Target, a winged helix-turn-helix transcriptional regulator from Paracoccaceae: MTGPEQKEPIMASEQEMIDFESFLPYYFHLIAEGLSQRFRTILKPHGVTIRRWRILMVLMTSGTCNMTELREKSLIEQSALSRVVDQMERDNLVVRRPKAGDNRIIEVFLTDQGRKSYFDLVPAARTYAESIVDGIPKRERQALLNSLRKILHNLEKN

Starting binder, a 65-residue minibinder: PVTEEEIAKMEESGEFTKAYENIARSIVEYIKAGEKLEDVLNSIGFRRSPAFERILERVMREELA

This is the structural model for those sequences.
């Protein structure tokens, strides 16, 4: 029977130096790069850029956004955001309307064509999302998601 | 290309309920400011899917009653 002291203190050795096998910021960097590269490949046959997809996704999640919210949630720089939104409006994927009661605020809505463009991509997006968690049981996927939300919360405290 | 039937199935997941509620609330604010429902829907270019229609009717009932 193994003594309990043989398993302690395993955490102390990890705290004395950075172990890349356990350094989460390094893993997040690698994952982010890999995710972006793979998703660009998936979007390319559909003629949709990462930036256009991000705007579609944000608007399908939030319903409508003003331009400040759209910039923040899409992670697109202000100058690039204006150009992409202009292009999407020319393509009849979005419309911009002054907010009721405050004409200084512009709300952005998906049109039916914008909504359909999003749904046309959903099967590919779902296949992509499933592929990155292949081999992880559903219980562990939920625990992972909960942990990621907590990490995001911690990053936003400052 | 995805069909309308496939879209309806995706909408029944419930994951878009909050988004559709937010759109419906914006529409209600335009109506309160004097616009007609059909004029707002046409200007946005937004088709009434069954999932959205149920949410819009509920929000209008709650906010315009």
């Amino acid at each position: 029977m193994t003594g309990p002291e043989q398993k302690e203190p395993i955490m102390a050795s990890e705290q004395e130096m950075i172990d890349f096998e356990s350094f989460l910021p390094y893993y997040f960097h690698l994952i982010a790069e890999g995710l972006s590269q793979r998703f660009r490949t998936i979007l390319k046959p559909h003629g949709v850029t990462i930036r256009r997809w991000r705007i579609l996704m944000v608007l399908m999640t939030s319903g409508t956004c003003n331009m400040t919210e759209l910039r923040e949630k899409s992670l697109i720089e202000q100058s690039a955001l204006s150009r992409v939104v202009d292009q999407m409006e020319r393509d009849n994927l979005v419309v911009r309307r002054p907010k009721a009661g405050d004409n200084r605020i512009i709300e952005v809505f998906l049109t039916d064509q914008g909504r359909k463009s999003y749904f046309d991509l959903v099967p590919a997006a779902r296949t992509y999302a499933e592929s990155i968690v292949d081999g992880i049981p559903k219980r562990e996927r939920q625990a992972l998601l909960n942990s990621l939300r907590k990490i995001l919360h911690n990053l936003e405290k400052n | 290309p995805v069909t309308e039937e496939e879209i309806a199935k995706m909408e029944e997941s419930g994951e878009f309920t909050k988004a559709y509620e937010n759109i419906a609330r914006s529409i209600v604010e335009y109506i309160k400011a004097g616009e007609k429902l059909e004029d707002v829907l046409n200007s946005i270019g937004f088709r009434r899917s069954p999932a959205f229609e149920r949410i819009l009717e509920r929000v209008m009932r709650e906010e315009l009653a």

The site on the target includes a helical face bearing Arg115, Lys116, Tyr118 and Phe119, the stretch from Met60 to Thr64, and strands carrying Val95, Arg97, Glu107 and Phe109. The binder meets it with its first three helices and adjoining loops. All structures and effects on binding described here come from computation, not experiment.

Each design adds one mutation to the parent, meaning the best design so far. A mutation is dropped unless its design is said to become the parent.

## Ile7Met

Ile7, in the binder's first helix, rests against target Phe119 and is changed to methionine. The predicted outcome for binding is essentially no change. Met7 keeps that contact and reaches target Lys116, while binder Glu11 also settles against Phe119. The flexible, nonpolar methionine seems to cover the ring about as well as isoleucine.

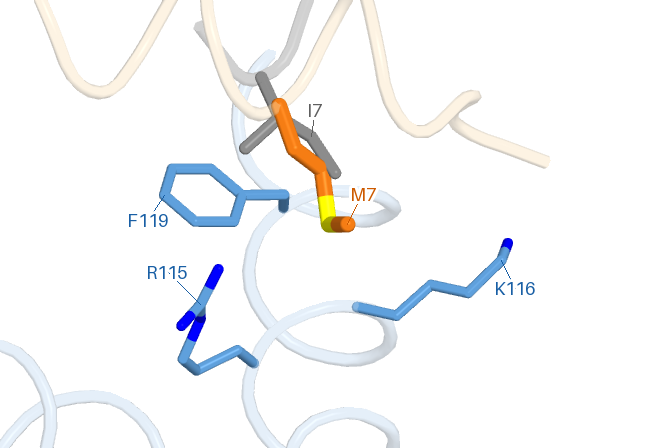
Ile7Met near target Arg115, Lys116 and Phe119, with the old side chain gray, the new one orange and target residues blue. Each close-up shows one of several predicted models, with close polar atoms joined by dashes; a bond that most other predictions lack is treated as absent in the text.

## Ser43Tyr

Ser43, in the binder's third helix, hydrogen-bonds to target Arg97. Carrying Ser43Tyr, the binder is predicted to bind more weakly than the parent. The tyrosine lies against Arg97 and hydrogen-bonds to the backbone of target Arg96. Despite these contacts, a bulky ring may be hard to accommodate beside the arginine.

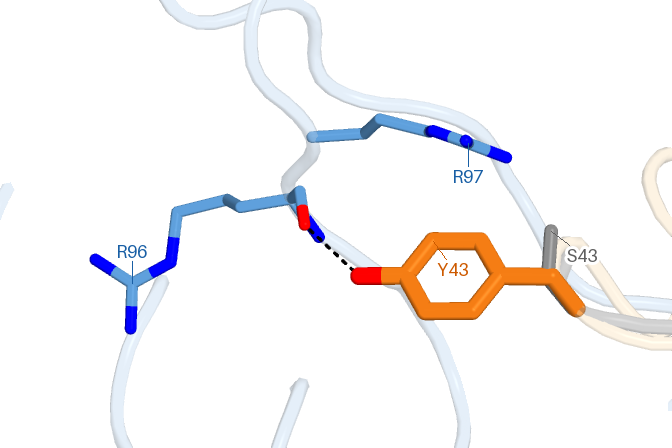
Ser43Tyr beside target Arg96 and Arg97.

## Phe16Glu

Phe16, in the binder's second helix, nestles among target Met60, Tyr118 and Phe119. Compared with the parent, the binder carrying Phe16Glu shows a large loss of predicted affinity. The glutamate only grazes Met60. The likely cost is the loss of a large hydrophobic ring from a nonpolar patch, where a carboxylate is a poor replacement.

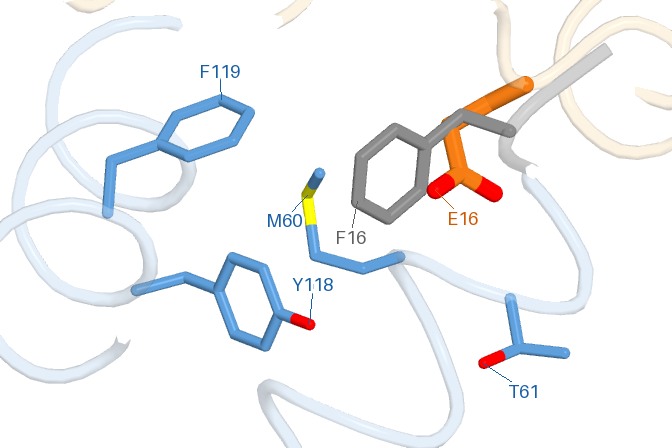
Phe16Glu with target Met60, Thr61, Tyr118 and Phe119.

## Met10Val

Met10, in the binder's first helix, touches target Phe119 and Val122. In the Met10Val variant, the modelled interaction keeps about the same strength. The shorter valine retains only Phe119. Elsewhere, binder Ile44 gains contact with target Arg97, and binder Phe16 loses target Tyr118. Reaching Val122 appears to be dispensable.

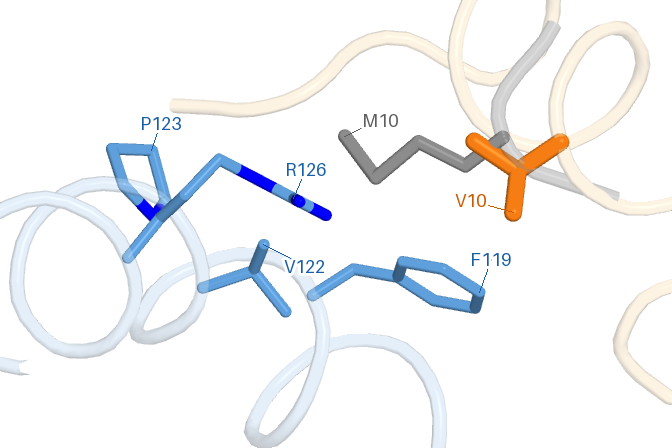
Met10Val near target Phe119, Val122, Pro123 and Arg126.

## Tyr30Glu

Tyr30, in the binder's second helix, lies against target Arg97, Ala100 and Phe109 and hydrogen-bonds to Glu107 and the Pro98 backbone. It is changed to glutamate, and the computed outcome for binding is a steep decline.

Glu30 forms a salt bridge with Arg97, touches Ala100 and hydrogen-bonds to its backbone, but binder Glu35 loses its own bridge to Arg97. One ion pair thus replaces another, which probably does little to offset losing the ring and both of its hydrogen bonds.

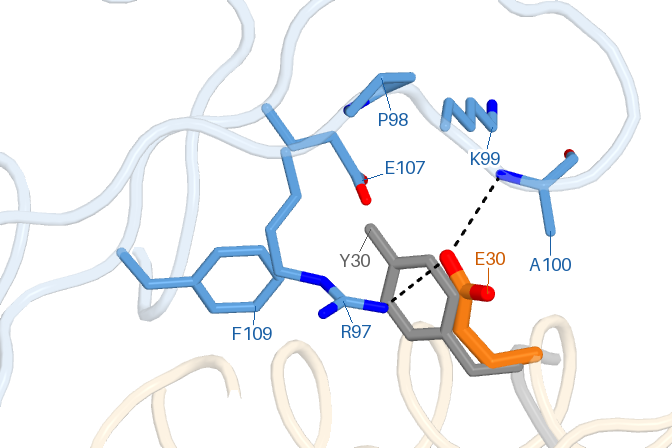
Tyr30Glu among target Arg97, Pro98, Ala100, Glu107 and Phe109.

## Tyr20Phe

Tyr20, in the binder's second helix, only brushes target Met60, Arg115 and Phe119. With Tyr20Phe, which removes just the hydroxyl, the binder is expected to be much weaker than the parent. Phe20 has no lasting target contact and the binder shifts, with its Ile44 leaving target Val95 and its Phe46 leaving target Arg115. The hydroxyl may help set the binder's shape or placement, but the tyrosine's faint contacts do not explain so large an effect.

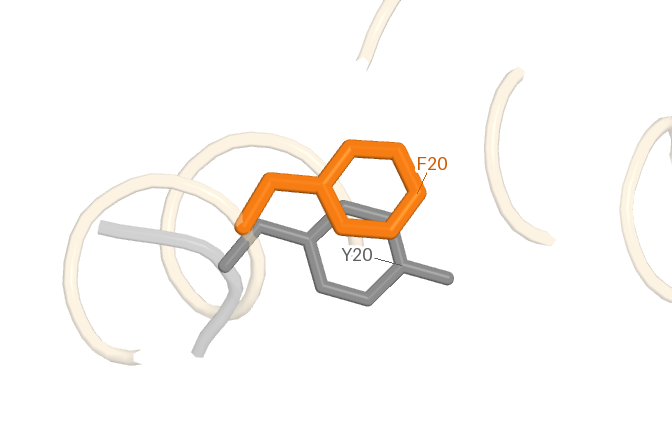
Tyr20Phe, with the parent laid onto the new pose and no target residue close enough to draw.

## Glu11Lys

Glu11, in the binder's first helix, forms a salt bridge with target Arg115. Relative to the parent, the binder carrying Glu11Lys shows a severe drop in predicted affinity. The variant cannot be placed on the target with confidence, so its contacts are unknown. Reversing the charge presumably turns attraction to Arg115 into repulsion.

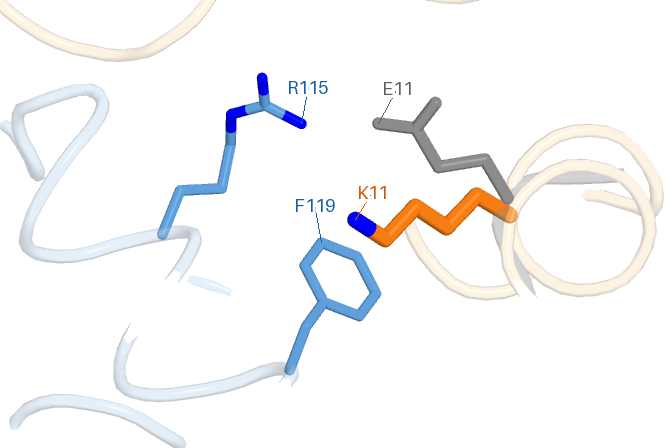
Glu11Lys laid onto the parent's pose, with target Arg115 and Phe119.

## Ser43Gly

Binder Ser43 offers a hydrogen bond to target Arg97. In the Ser43Gly variant, the computed strength of the interaction is largely preserved. Glycine makes only glancing contact with target Val95 and Arg97. The serine's hydrogen bond therefore seems to add little, and the trouble with tyrosine here more likely comes from its bulk.

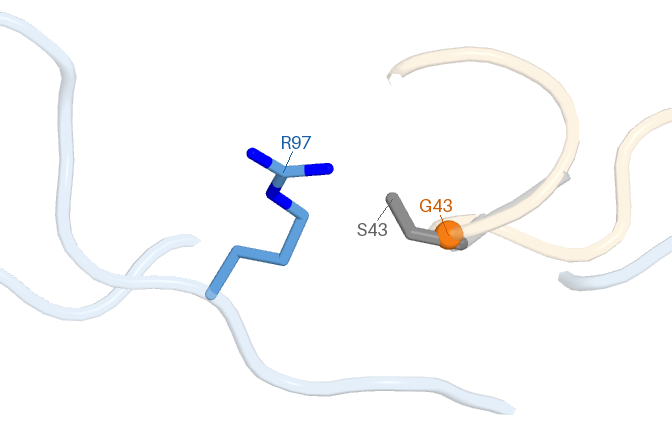
Ser43Gly beside target Arg97.

## Ala19Leu

Ala19, in the binder's second helix, sits against target Thr61 and is replaced by leucine. The predicted result is a sharp decline in binding.

Leu19 touches target Met60 instead, and other contacts give way: binder Ile7 loses target Phe119, binder Phe16 loses target Tyr118, and binder Ser26 loses its hydrogen bond to target Glu107. This scattered damage suggests that the helix lies too close to the target here to fit a larger side chain.

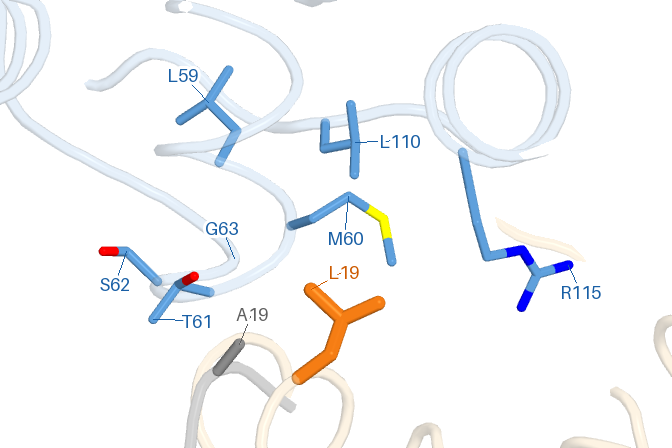
Ala19Leu with target Leu59 through Gly63, Leu110 and Arg115.

## Tyr30Ala

Binder Tyr30 spans target Arg97, Ala100 and Phe109, with hydrogen bonds to Glu107 and the Pro98 backbone. Carrying Tyr30Ala, the binder is modelled as weaker than the parent. Alanine scarcely reaches Arg97 and Ala100 and makes neither hydrogen bond. The loss is smaller than with glutamate, which suggests that removing the tyrosine is one cost and putting a charge in its place is another.

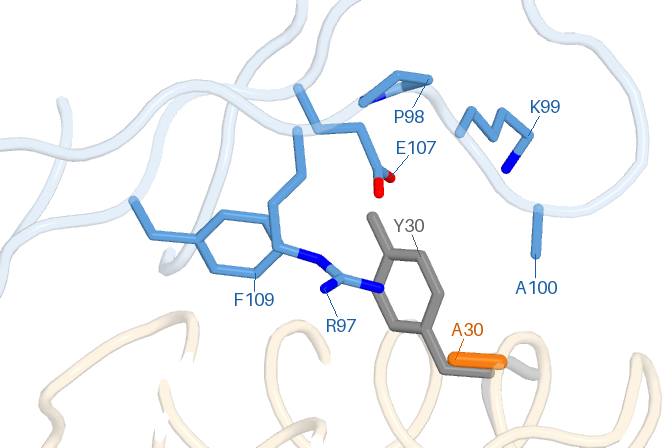
Tyr30Ala among target Arg97, Pro98, Ala100, Glu107 and Phe109.

## Glu5Arg

Glu5, in the binder's first helix, has no persistent contact with the target. Against the parent, the binder carrying Glu5Arg shows no real change in predicted affinity. Arg5 also stays clear of the target. This charge reversal is probably tolerated because, unlike Glu11, the residue has no partner across the interface.

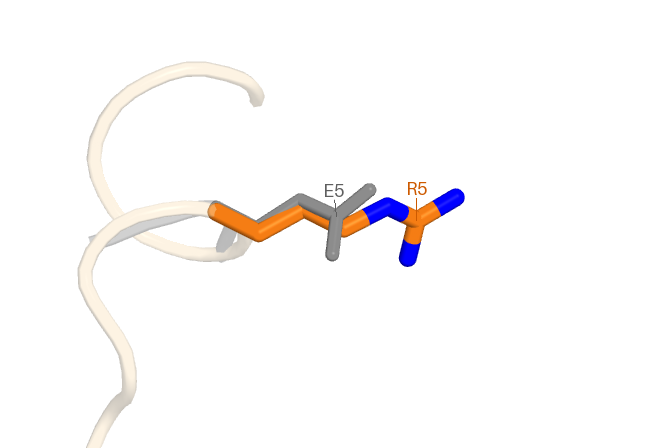
Glu5Arg, with no target residue close enough to draw.

## Ser26His

Ser26, in the binder's second helix, hydrogen-bonds to target Glu107 and touches Phe109. In the Ser26His variant, the modelled interaction is strengthened, and this design becomes the parent.

His26 lies against target Thr64, Glu107 and Phe109. Binder Asn22 moves its hydrogen bond from the backbone of target Ser62 to that of Thr64 and gains contact with Gly63. Binder Glu11 picks up target Phe119, while binder Ile44 loses target Val95. The imidazole, both polar and aromatic, plausibly fills more of this mixed surface than serine can.

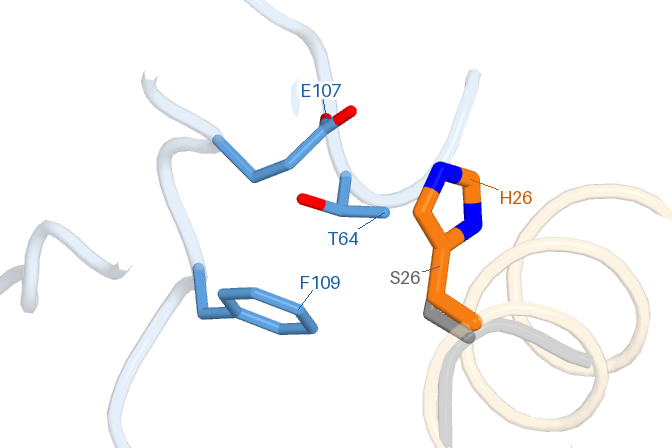
Ser26His with target Thr64, Glu107 and Phe109.

## Tyr30Arg

In the new parent, Tyr30 touches target Arg97, Ala100 and Phe109 and hydrogen-bonds to the Pro98 backbone. It is changed to arginine, and the expected outcome is a large decline in binding.

Arg30 keeps only the hydrogen bond. Binder Asn22 slips back to target Ser62 and binder Tyr20 loses a contact with target Met60, although binder Ser43 and Ile44 gain contacts with the target's strands. Losing the ring's packing is the likely problem, perhaps worsened by a positive charge beside Arg97.

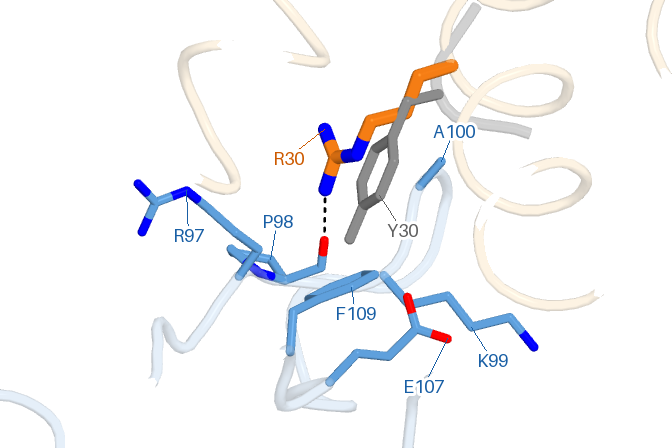
Tyr30Arg among target Arg97, Pro98, Ala100, Glu107 and Phe109.

## Tyr30Asp

Binder Tyr30 again starts against target Arg97, Ala100 and Phe109, bonded to the Pro98 backbone. With Tyr30Asp, the binder is predicted to be far weaker than the parent. Aspartate makes only a salt bridge with Arg97. Binder Glu11, Tyr20 and Asn22 lose their contacts with target Phe119, Met60 and Gly63, respectively. Both signs of charge fare badly at position 30, so the tyrosine's shape and packing appear to matter more than pairing with Arg97.

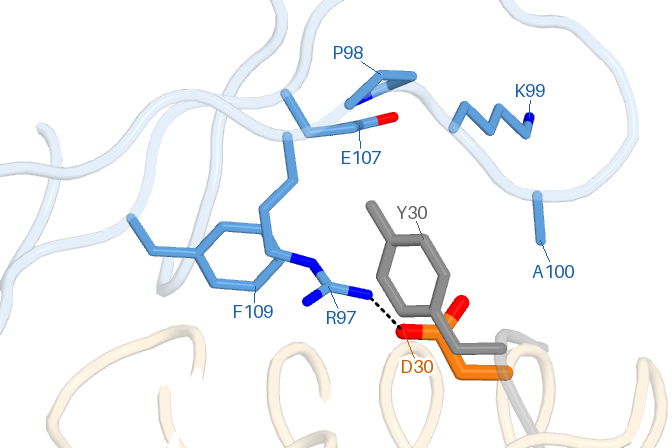
Tyr30Asp among target Arg97, Pro98, Ala100, Glu107 and Phe109.

## Arg47Ser

Arg47, in the loop after the binder's third helix, leans on target Asp112. Compared with the parent, the binder carrying Arg47Ser shows about the same computed affinity. Ser47 hydrogen-bonds to Asp112 through both backbone and side chain, and also to target Arg115. These bonds may simply balance the lost packing, as exposed polar groups often gain little by exchanging water for a protein partner.

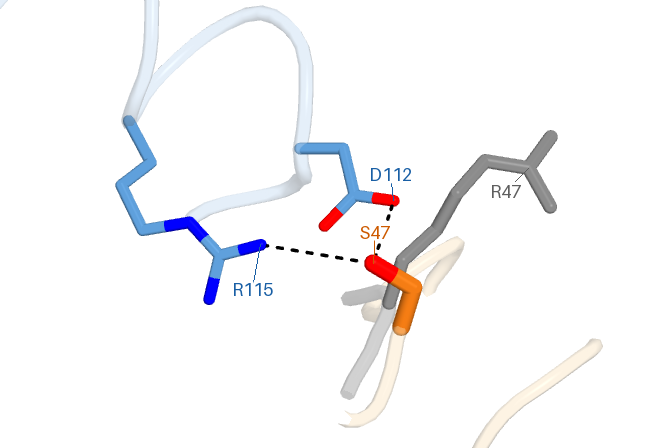
Arg47Ser beside target Asp112 and Arg115.

## Ile7Leu

In the current parent, binder Ile7 touches target Lys116 and Phe119. In the Ile7Leu variant, the predicted interaction is weakened. Leucine keeps only Phe119, and farther away binder Tyr20 loses target Met60 while binder Asn22 trades target Gly63 for Ser62. Methionine, tolerated in the earlier parent, reaches both Lys116 and Phe119, so side-chain shape seems to count here as well as hydrophobicity.

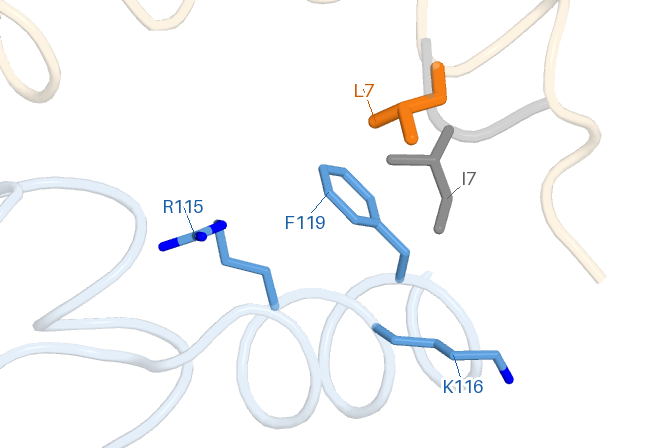
Ile7Leu near target Arg115, Lys116 and Phe119.

## Glu53Gln

Glu53, in the binder's fourth helix, makes no regular contact with the target and is changed to glutamine. The computed outcome for binding is an improvement, and this design becomes the parent. Gln53 is likewise away from the target, and the only contact change is that binder His26 no longer packs against target Glu107. The contacts do not account for the gain, though removing a negative charge could act indirectly.

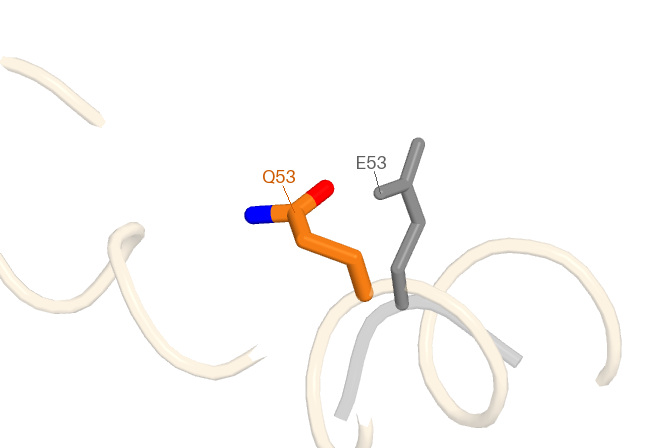
Glu53Gln, with no target residue close enough to draw.

## Phe16Ser

Binder Phe16 still sits among target Met60, Tyr118 and Phe119. Carrying Phe16Ser, the binder is expected to bind much more weakly than the parent. No reliable pose emerges for this variant. Since uncharged serine fares badly as glutamate does, the missing hydrophobic ring is the likeliest common cause.

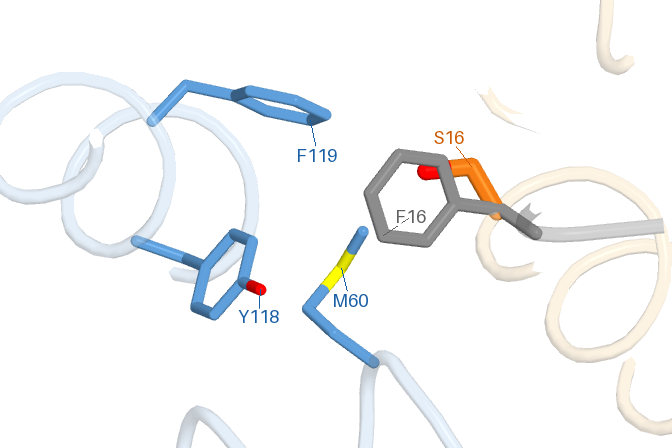
Phe16Ser laid onto the parent's pose, with target Met60, Tyr118 and Phe119.

## The resulting binder

The best design carries Ser26His and Glu53Gln and is predicted to bind far better than the starting binder. Its interface is modelled with confidence and includes a hydrogen bond from His26 to target Glu107.

Final sequence: PVTEEEIAKMEESGEFTKAYENIARHIVEYIKAGEKLEDVLNSIGFRRSPAFQRILERVMREELA

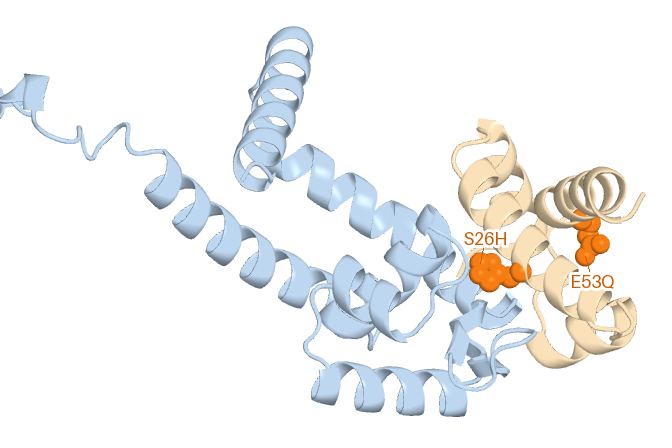
The whole final complex, with the target pale blue, the binder pale orange and the side chains that differ from the start as orange spheres.

## What the target wants

The predictions favor two aromatic anchors on the binder's second helix: Phe16 against target Met60, Tyr118 and Phe119, and Tyr30 against target Arg97, Ala100 and Phe109. Between the anchors, they favor a small residue at 19, tyrosine over phenylalanine at 20, and histidine over serine at 26. On the first helix, they favor an acidic residue at 11 facing target Arg115, and isoleucine or methionine at 7 over target Phe119. Binder positions 5, 10 and 47 tolerate the mutations tried, and glutamine is preferred at 53 for reasons that remain unclear.

The changes to avoid, according to these models, are a charged or small residue at either anchor, bulk at 19 or 43, leucine at 7 and a positive charge at 11. A new salt bridge to target Arg97 is not predicted to make up for losing the tyrosine that lies against it.